The binder covers a surface of a BlaI/MecI/CopY family transcriptional regulator made of a helix face, a pair of aspartates, a short strand and nearby loops. The binder itself is a nanobody of 115 residues.

Target sequence: MVPLPIVFDPGKEGLEKVLRDYQIEALRVVWANAERGVTSREVWESVKRALEGVKTISRASIINFLNAMCDDGILRYKEETCKGGMRRKYFPALDEEGFKKYIAQTVIESLLRDFPEQTLEAIREALSRHPELADKLRSLI

Starting nanobody: QLQLVESGGGLVQAGGSMRLSCAASRNTSLYVVGWHRQAPGKQRELVAKIALRVIYYADSVKGRFTISRDNTKNTVYLQMNSLKVEDTAVYYCAARLPFGPKTYWGQGTQVTVSS

Here is the predicted structure of the unmutated complex.
């Protein structure tokens, strides 16, 4: 069974809107090592340290998540020869800003498709509370 | 309700070429879009996909097949060159959003490669 990502939760903050804590830590490890790449073991060790005292995460969970992110085009991998056969090195396909933009695009496009008038009104009202963003949006269109 | 319609299949001799098209009912630039195939008596297998900017090919088709996207036409293509008899299958287009629960499938198009 292919694990599917978390549904968008507007009640959560930052990347927790779409990811669990260990998944965010895993992506941060990959993003921090974009040029060299990282193996699933390196990611697992780093996440394990970051969540020490909070929860235990299996290496299988890390591997499944990294591969799911490659399937989705958020990450990519290269295979390389190592002791005992082949291993994957993981790299960003989107950096953190690109990932945040992708989340926003997906949600906004979905809302505009199904609720066009309501979505435009909601954006107008939200921007009324953020005049600097309203000015910025005006300059972009 | 994303709809996908495959076209371009048919009969071709070994060594020949063919281009499959997957027309989508709306823009799929944010989707993972791919081609799968199912030969008689075999399980459906991934052939090629575009995941945003990342392209994947199955080993059996690398160098022979090319996947591409034309977002102005909401269409994804599979260019198949140097076709072999073992490429004979029903080819299916599939699309899904990352983080989305649903994969949308076309009805498939038959590709038959004769020797």
């Amino acid at each position: 069974m292919v694990p599917l990502p978390i549904v968008f939760d507007p009640g959560k903050e930052g990347l927790e809107k779409v990811l669990r804590d260990y998944q965010i830590e895993a992506l941060r490890v990959v993003w921090a090592n974009a040029e060299r790449g990282v193996t699933s073991r390196e990611v697992w060790e780093s996440v394990k340290r970051a969540l020490e005292g909070v929860k235990t995460i299996s290496r299988a969970s890390i591997i499944n998540f990294l591969n799911a992110m490659c399937d989705d085009g958020i990450l990519r991998y290269k295979e390389e020869t190592c002791k005992g056969g082949m291993r994957r090195k993981y790299f960003p396909a989107l950096d953190e800003e690109g990932f945040k933009k992708y989340i926003a695009q997906t949600v906004i496009e979905s809302l505009l498709r199904d609720f066009p008038e309501q979505t435009l009104e909601a954006i107008r009202e939200a921007l009324s509370r953020h005049p600097e963003l309203a000015d910025k949006l005006r300059s972009l269109i | 309700q994303l709809q996908l319609v495959e076209s371009g299949g048919g009969l071709v001799q070994a060594g020949g070429s063919m281009r499959l098209s997957c027309a989508a009912s709306r823009n799929t630039s944010l989707y993972v879009v791919g081609w799968h195939r199912q030969a008689p008596g075999k399980q459906r297998e991934l052939v090629a996909k575009i995941a945003l900017r990342v392209i994947y090919y199955a080993d059996s088709v690398k160098g022979r097949f090319t996947i591409s996207r034309d977002n102005t036409k909401n269409t994804v293509y599979l260019q198949m060159n140097s076709l072999k008899v073992e490429d004979t299958a029903v080819y299916y287009c599939a699309a899904r959003l990352p983080f989305g629960p649903k994969t949308y499938w076309g009805q498939g198009t038959q590709v038959t490669v004769s020797s």

Every structure and binding outcome here is computed, with no measurement behind it. Residues are numbered sequentially along each chain, not by an antibody scheme.

Initially, binder Lys49 and Arg96 form salt bridges with target Asp71 and Asp72, respectively, while binder Leu30, Leu52, Pro98 and Phe99 gather around target Tyr102. Each candidate is made from and compared with the working design, the best so far.

Does predicted binding rise after p.Arg53Glu?

Yes, it rises, and the mutation is kept. In CDR2, Arg53 rests against target Leu94, whereas glutamate finds no lasting partner. Elsewhere, binder Pro101 meets target Pro5 and binder Phe99 leaves target Tyr102. These contacts do not clearly explain the gain.

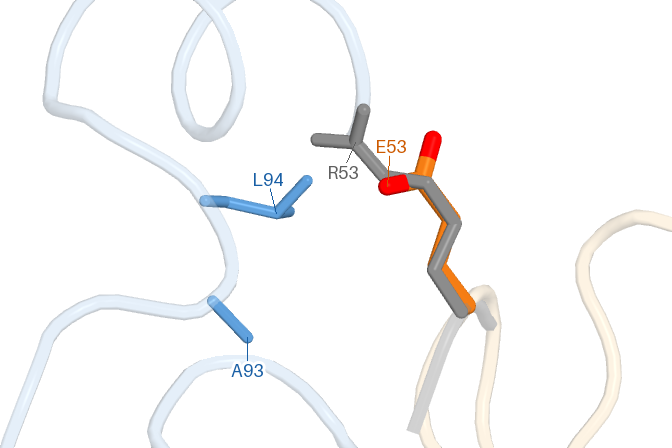
The p.Arg53Glu site beside target Ala93 and Leu94, with the old side chain gray, the new one orange and target residues blue. Dashes in these pictures mark polar contacts in a single prediction; the text counts only contacts that most of the models share.

What does p.Val54Phe/p.Leu97Asp/p.Phe99Lys do to the strength of the complex?

It greatly weakens the modelled complex and is discarded. Beforehand, binder Val54 lies against target Gly73, binder Leu97 grazes the helix, and binder Phe99 contacts target Ile6, Met69 and the target's own Phe99. The candidate cannot be placed reliably. Putting charges into largely nonpolar surroundings may be costly, though no mutation is isolated.

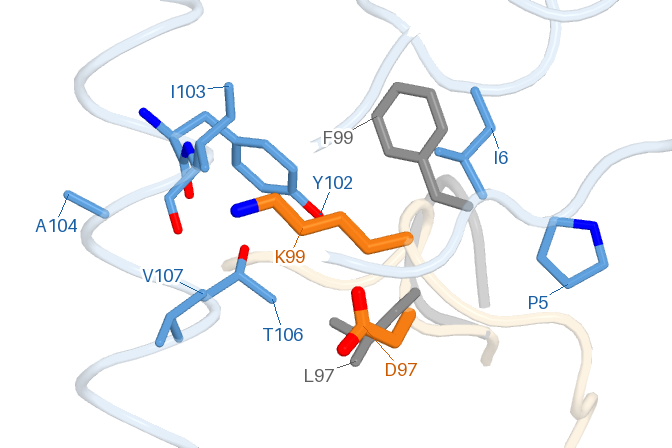
Mutations p.Phe99Lys/p.Leu97Asp overlaid on the earlier pose, near target Ile6, Tyr102 and Thr106.

What is the net effect on binding of p.Leu97Arg?

A predicted gain, so this becomes the working design. In CDR3, leucine only brushes target Tyr102 and Thr106, while arginine lies against target Arg113 despite their like charges. Binder Leu52 gains target Leu94, and binder Pro98 and Phe99 gain target Thr106. This packing may outweigh both the repulsion and the contacts lost by binder Leu30 and Val32.

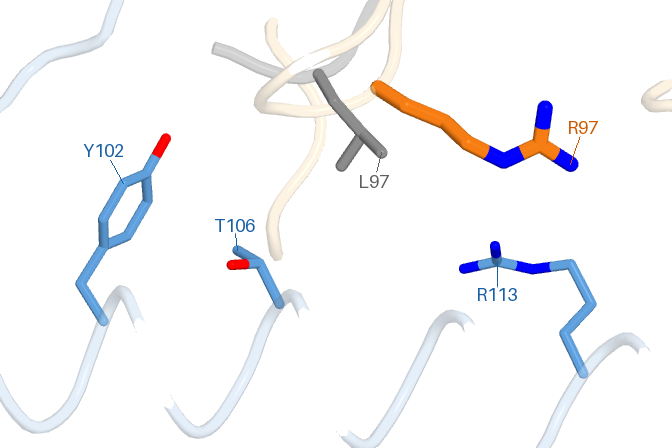
The p.Leu97Arg site with target Tyr102, Thr106 and Arg113.

Is binding expected to rise after p.Pro98Ala?

No, it falls in the prediction, and proline stays. Alanine keeps target Tyr102 but trades Thr106 for Asp72, and binder Phe99 also loses target Thr106. Binder Leu30 and Val32 regain contacts, apparently too little to offset the change in how CDR3 sits.

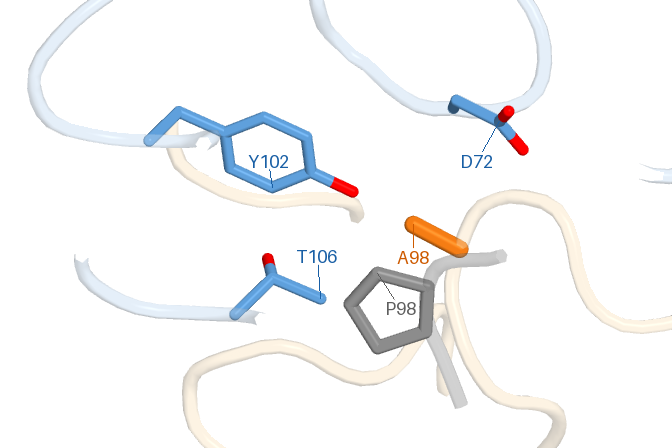
The p.Pro98Ala site with target Asp72, Tyr102 and Thr106.

How does p.Thr28Ile/p.Tyr56Asn/p.Pro98Gly affect the strength of the complex?

Nothing notable is predicted, so the working design stands. Binder position 28 has no stable contact either way. Asn56 merely skims target Tyr77, where tyrosine fits closely, and Gly98 replaces proline's packing with light contact at target Asp72, Tyr102 and Thr106. Proline thus seems dispensable, although the mutations could offset one another.

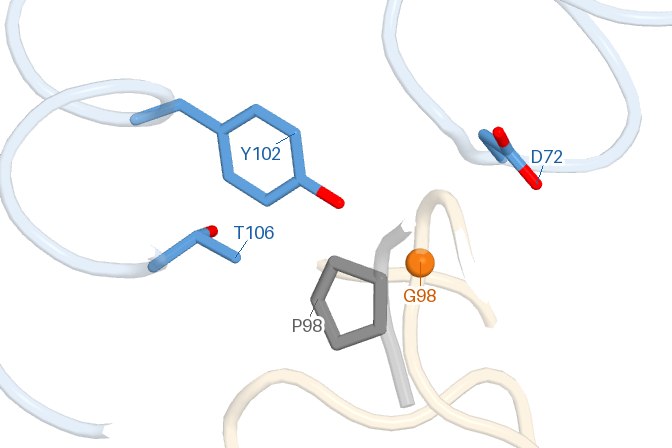
The p.Pro98Gly site with target Asp72, Tyr102 and Thr106.

What is the net effect of altering the working design by p.Val32Ala/p.Leu52Phe/p.Val54Ala?

A large loss in predicted binding, and none is kept. Binder Val32 originally grazes the target aspartates, binder Leu52 sits against target Leu94 and Tyr102, and binder Val54 meets target Gly73. No dependable pose emerges afterward. The CDR2 fit may be sensitive to side-chain size, but the blame cannot be divided.

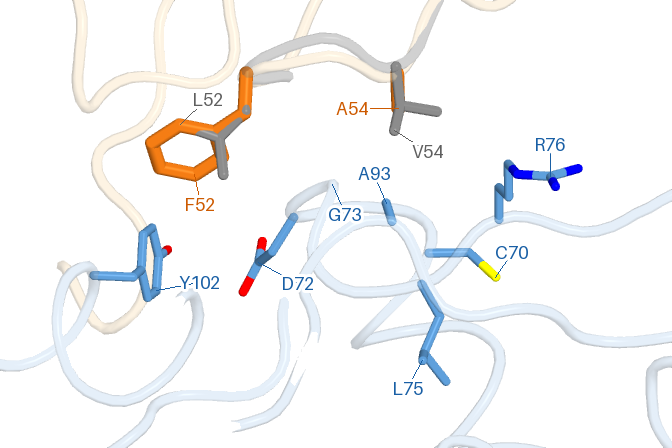
Mutations p.Leu52Phe/p.Val54Ala overlaid on the earlier pose, near target Gly73, Arg76 and Tyr102.

Does binding rise after p.Arg97Tyr?

No, computed binding falls, and arginine stays. Tyrosine settles on target Thr106 instead of Arg113, while binder Pro98 and Phe99 lose that threonine. The ring may displace its neighbours, a cost that contacts regained by binder Leu30, Val32 and Lys49 apparently do not repay.

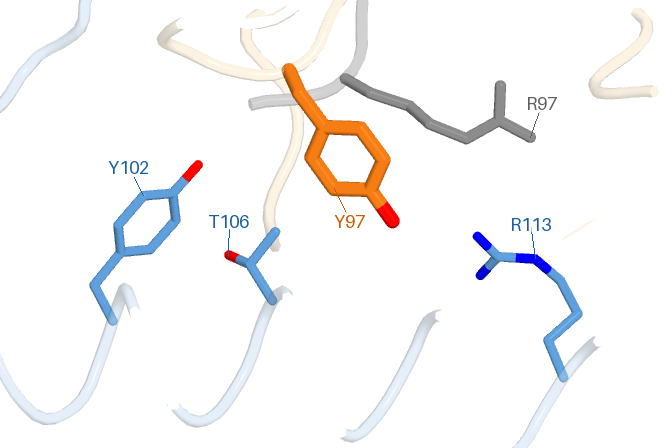
The p.Arg97Tyr site with target Tyr102, Thr106 and Arg113.

What does p.Tyr56Asn alone do to the complex?

It leaves the predicted strength about the same and is not adopted. The CDR2 tyrosine leans on target Cys70 and Tyr77, while asparagine hardly reaches the latter. The ring's packing therefore appears inessential.

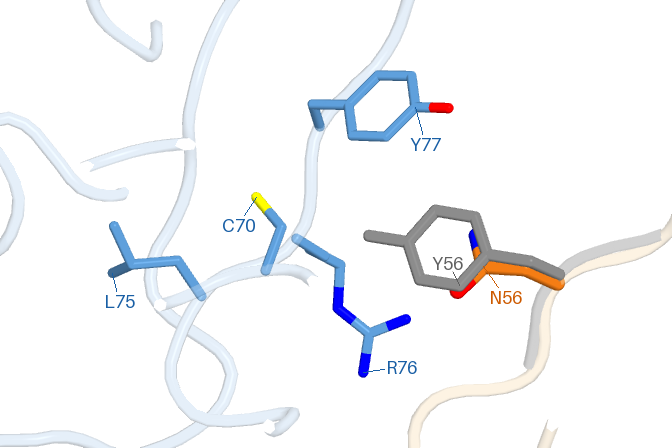
The p.Tyr56Asn site with target Cys70 and Tyr77.

What net change in binding follows p.Leu30Phe/p.Val54Tyr/p.Phe99Leu?

A large predicted loss, leaving the working design unchanged. The original residues touch target Gln105, Gly73, and Ile6 with Thr106, respectively, and their replacements yield no trustworthy pose. Crowding at binder position 54 or losing the ring at 99 could contribute, as could the added bulk at 30.

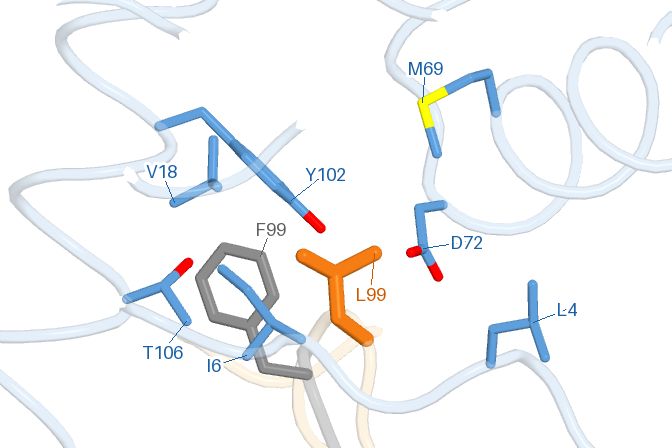
The p.Phe99Leu site with target Ile6, Met69, Tyr102 and Thr106.

Does predicted binding rise after p.Lys49Phe?

No, it falls sharply, and lysine is retained. This CDR2 residue forms a salt bridge with target Asp71, which an uncharged ring cannot do, and the candidate has no reliable placement. The single mutation suggests that the charge pair matters, though the ring's bulk may also hurt.

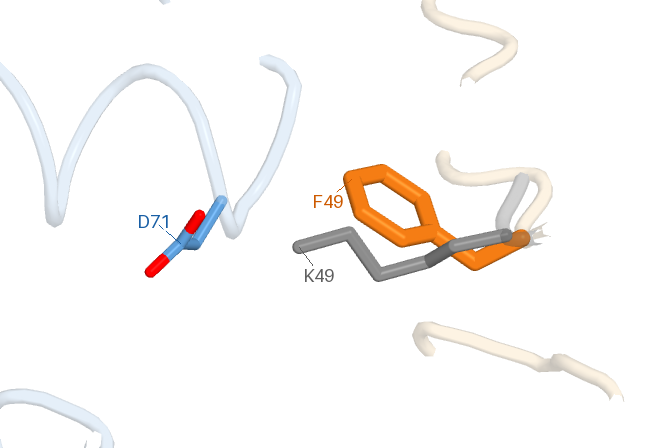
Mutation p.Lys49Phe overlaid on the earlier pose, beside target Asp71.

What does p.Leu52Trp/p.Val54Ile/p.Tyr56Phe do to the strength of the complex?

It weakens the predicted complex severely and is dropped. The original CDR2 residues cover target Leu94, Tyr102, Gly73, Cys70 and Tyr77, but the new contacts cannot be assigned with confidence. Tryptophan may be too large for leucine's place, although it is not tested alone.

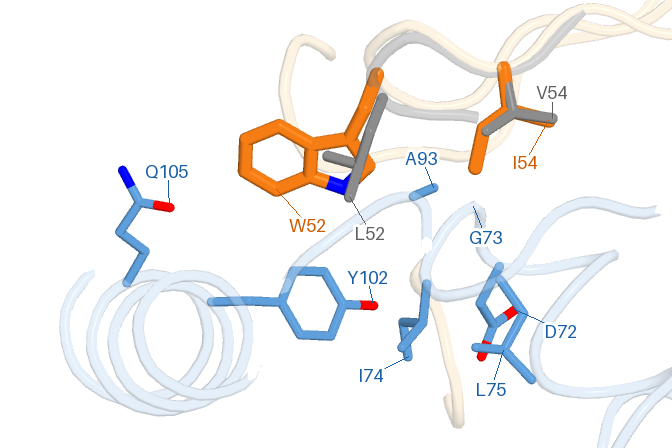
Mutations p.Leu52Trp/p.Val54Ile overlaid on the earlier pose, near target Gly73, Ala93 and Tyr102.

What is the net effect on binding of p.Tyr56Ile?

A computed loss, so tyrosine stays. Isoleucine gives up target Cys70 and Tyr77 and finds nothing in return. Since asparagine is tolerated here, lost packing is an incomplete explanation. The branched, nonpolar side chain may suit this site less well.

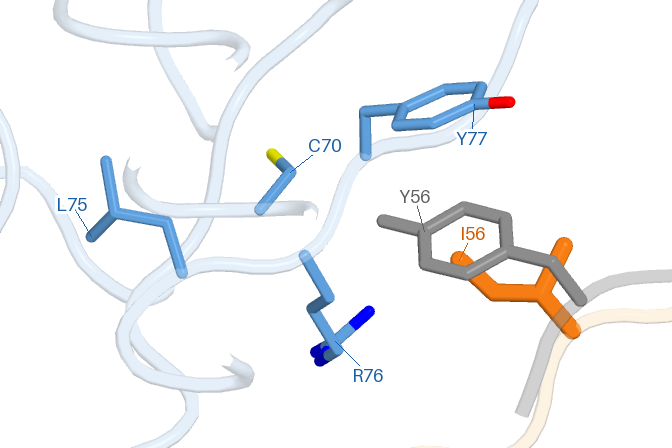
The p.Tyr56Ile site with target Cys70 and Tyr77.

Does binding rise after p.Arg26Tyr/p.Leu52Glu/p.Pro98Tyr?

No, modelled binding falls steeply, and the candidate is set aside without a credible pose. In the working design, binder Arg26 contacts target Arg113, while binder Leu52 and Pro98 both meet target Tyr102. A charge beside target Leu94, or a large ring against the helix, could be responsible.

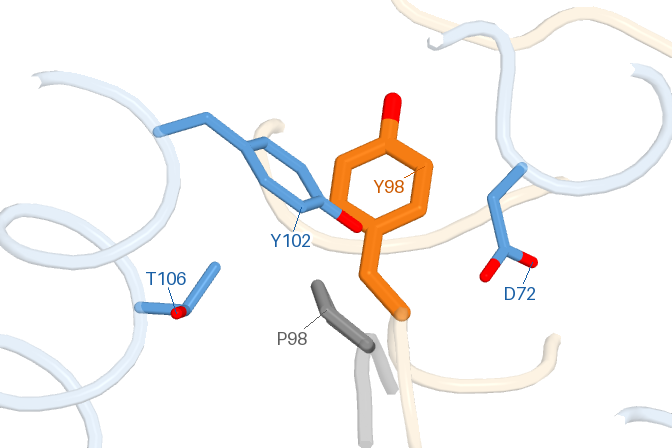
Mutation p.Pro98Tyr overlaid on the earlier pose, near target Asp72, Tyr102 and Thr106.

How does p.Arg97Glu/p.Pro98Gly/p.Pro101Gly change the strength of the complex?

It strengthens the predicted complex, and all three mutations enter the working design. Glu97 turns a like-charge encounter with target Arg113 into a salt bridge. Binder Gly98 only brushes target Asp72 and Tyr102, binder position 101 still lacks a stable partner, and binder Leu30 regains target Tyr102. The charge pairing is a plausible cause, but the glycines may also help by letting CDR3 adjust.

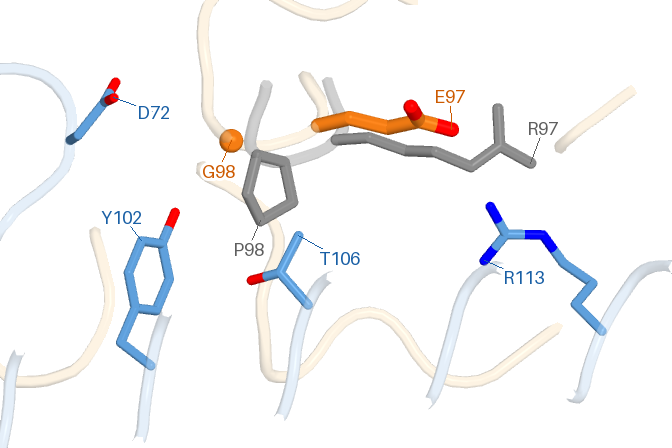
The p.Pro98Gly/p.Arg97Glu sites with target Asp72, Tyr102, Thr106 and Arg113.

What is the net effect of introducing p.Ala51Asp?

A large loss in expected binding, so alanine stays. Its small side chain in CDR2 sits against target Asp72. Aspartate gives no convincing pose, probably because it brings both bulk and negative charge to an acidic spot.

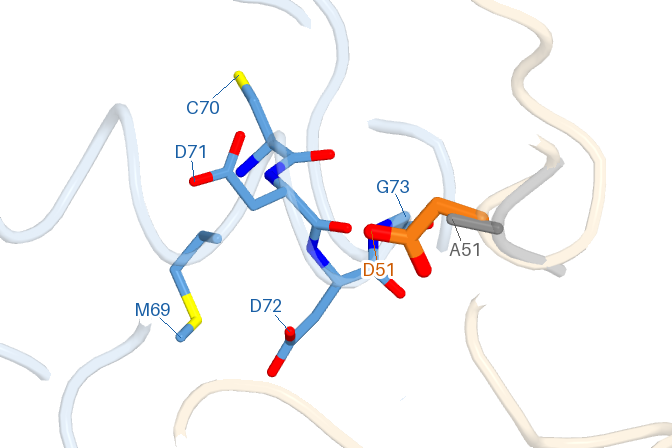
Mutation p.Ala51Asp overlaid on the earlier pose, near target Asp71, Asp72 and Gly73.

Does predicted binding rise after p.Arg96Leu?

No, it falls, and arginine is retained. This CDR3 position exchanges a salt bridge with target Asp72 for packing against target Pro3. The nonpolar contact seems a poor substitute for the charge pair.

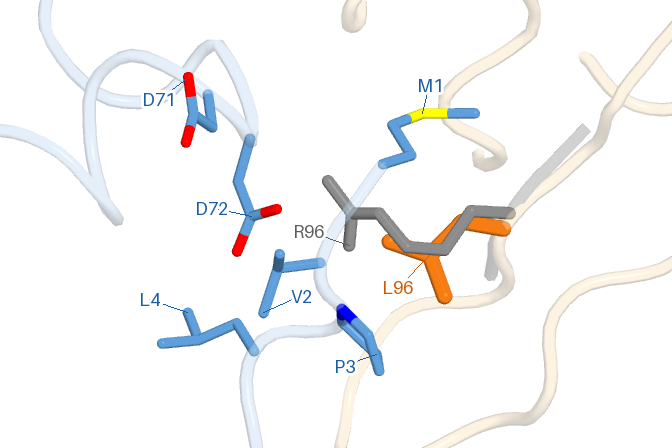
The p.Arg96Leu site with target Pro3, Asp71 and Asp72.

The best design overall carries p.Arg53Glu/p.Leu97Glu/p.Pro98Gly/p.Pro101Gly relative to the start. It is predicted to bind far better than the starting nanobody, with moderate confidence in the modelled interface.

Final nanobody: QLQLVESGGGLVQAGGSMRLSCAASRNTSLYVVGWHRQAPGKQRELVAKIALEVIYYADSVKGRFTISRDNTKNTVYLQMNSLKVEDTAVYYCAAREGFGGKTYWGQGTQVTVSS

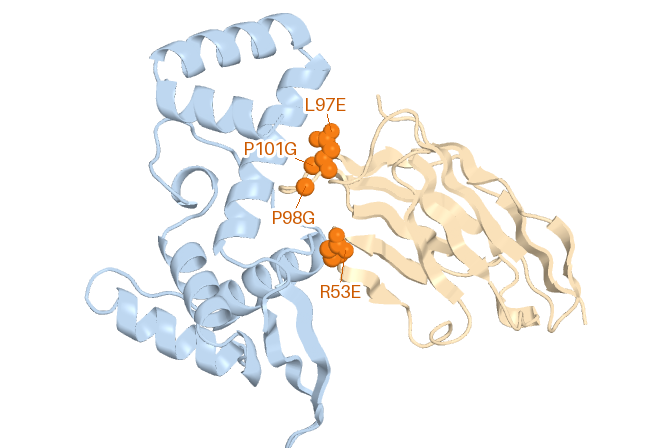
The whole final complex, with the target pale blue, the binder pale orange and side chains that differ from the start as orange spheres.

The predictions favor a binder that complements this target's charges. Binder Lys49 and Arg96 pair with target Asp71 and Asp72, with a small, neutral Ala51 alongside. Binder Glu97, accompanied by glycines at 98 and 101, pairs with target Arg113. Glutamate is also preferred to arginine at binder position 53, for no clear structural reason.

Nonpolar side chains carry much of the rest. Binder Leu30 and Leu52 meet target Tyr102, and binder Val54 covers target Gly73 and Arg76. Binder Phe99 lies against target Ile6, Tyr102 and Thr106, with a backbone hydrogen bond to that isoleucine.

The predictions disfavor nonpolar replacements at binder positions 49 and 96, aspartate at 51 and isoleucine at 56, as well as tyrosine at 97 and alanine at 98 in the settings tried. Every candidate that alters binder Leu52, Val54 or Phe99 fares far worse, so these are best kept, although each is changed only alongside other mutations.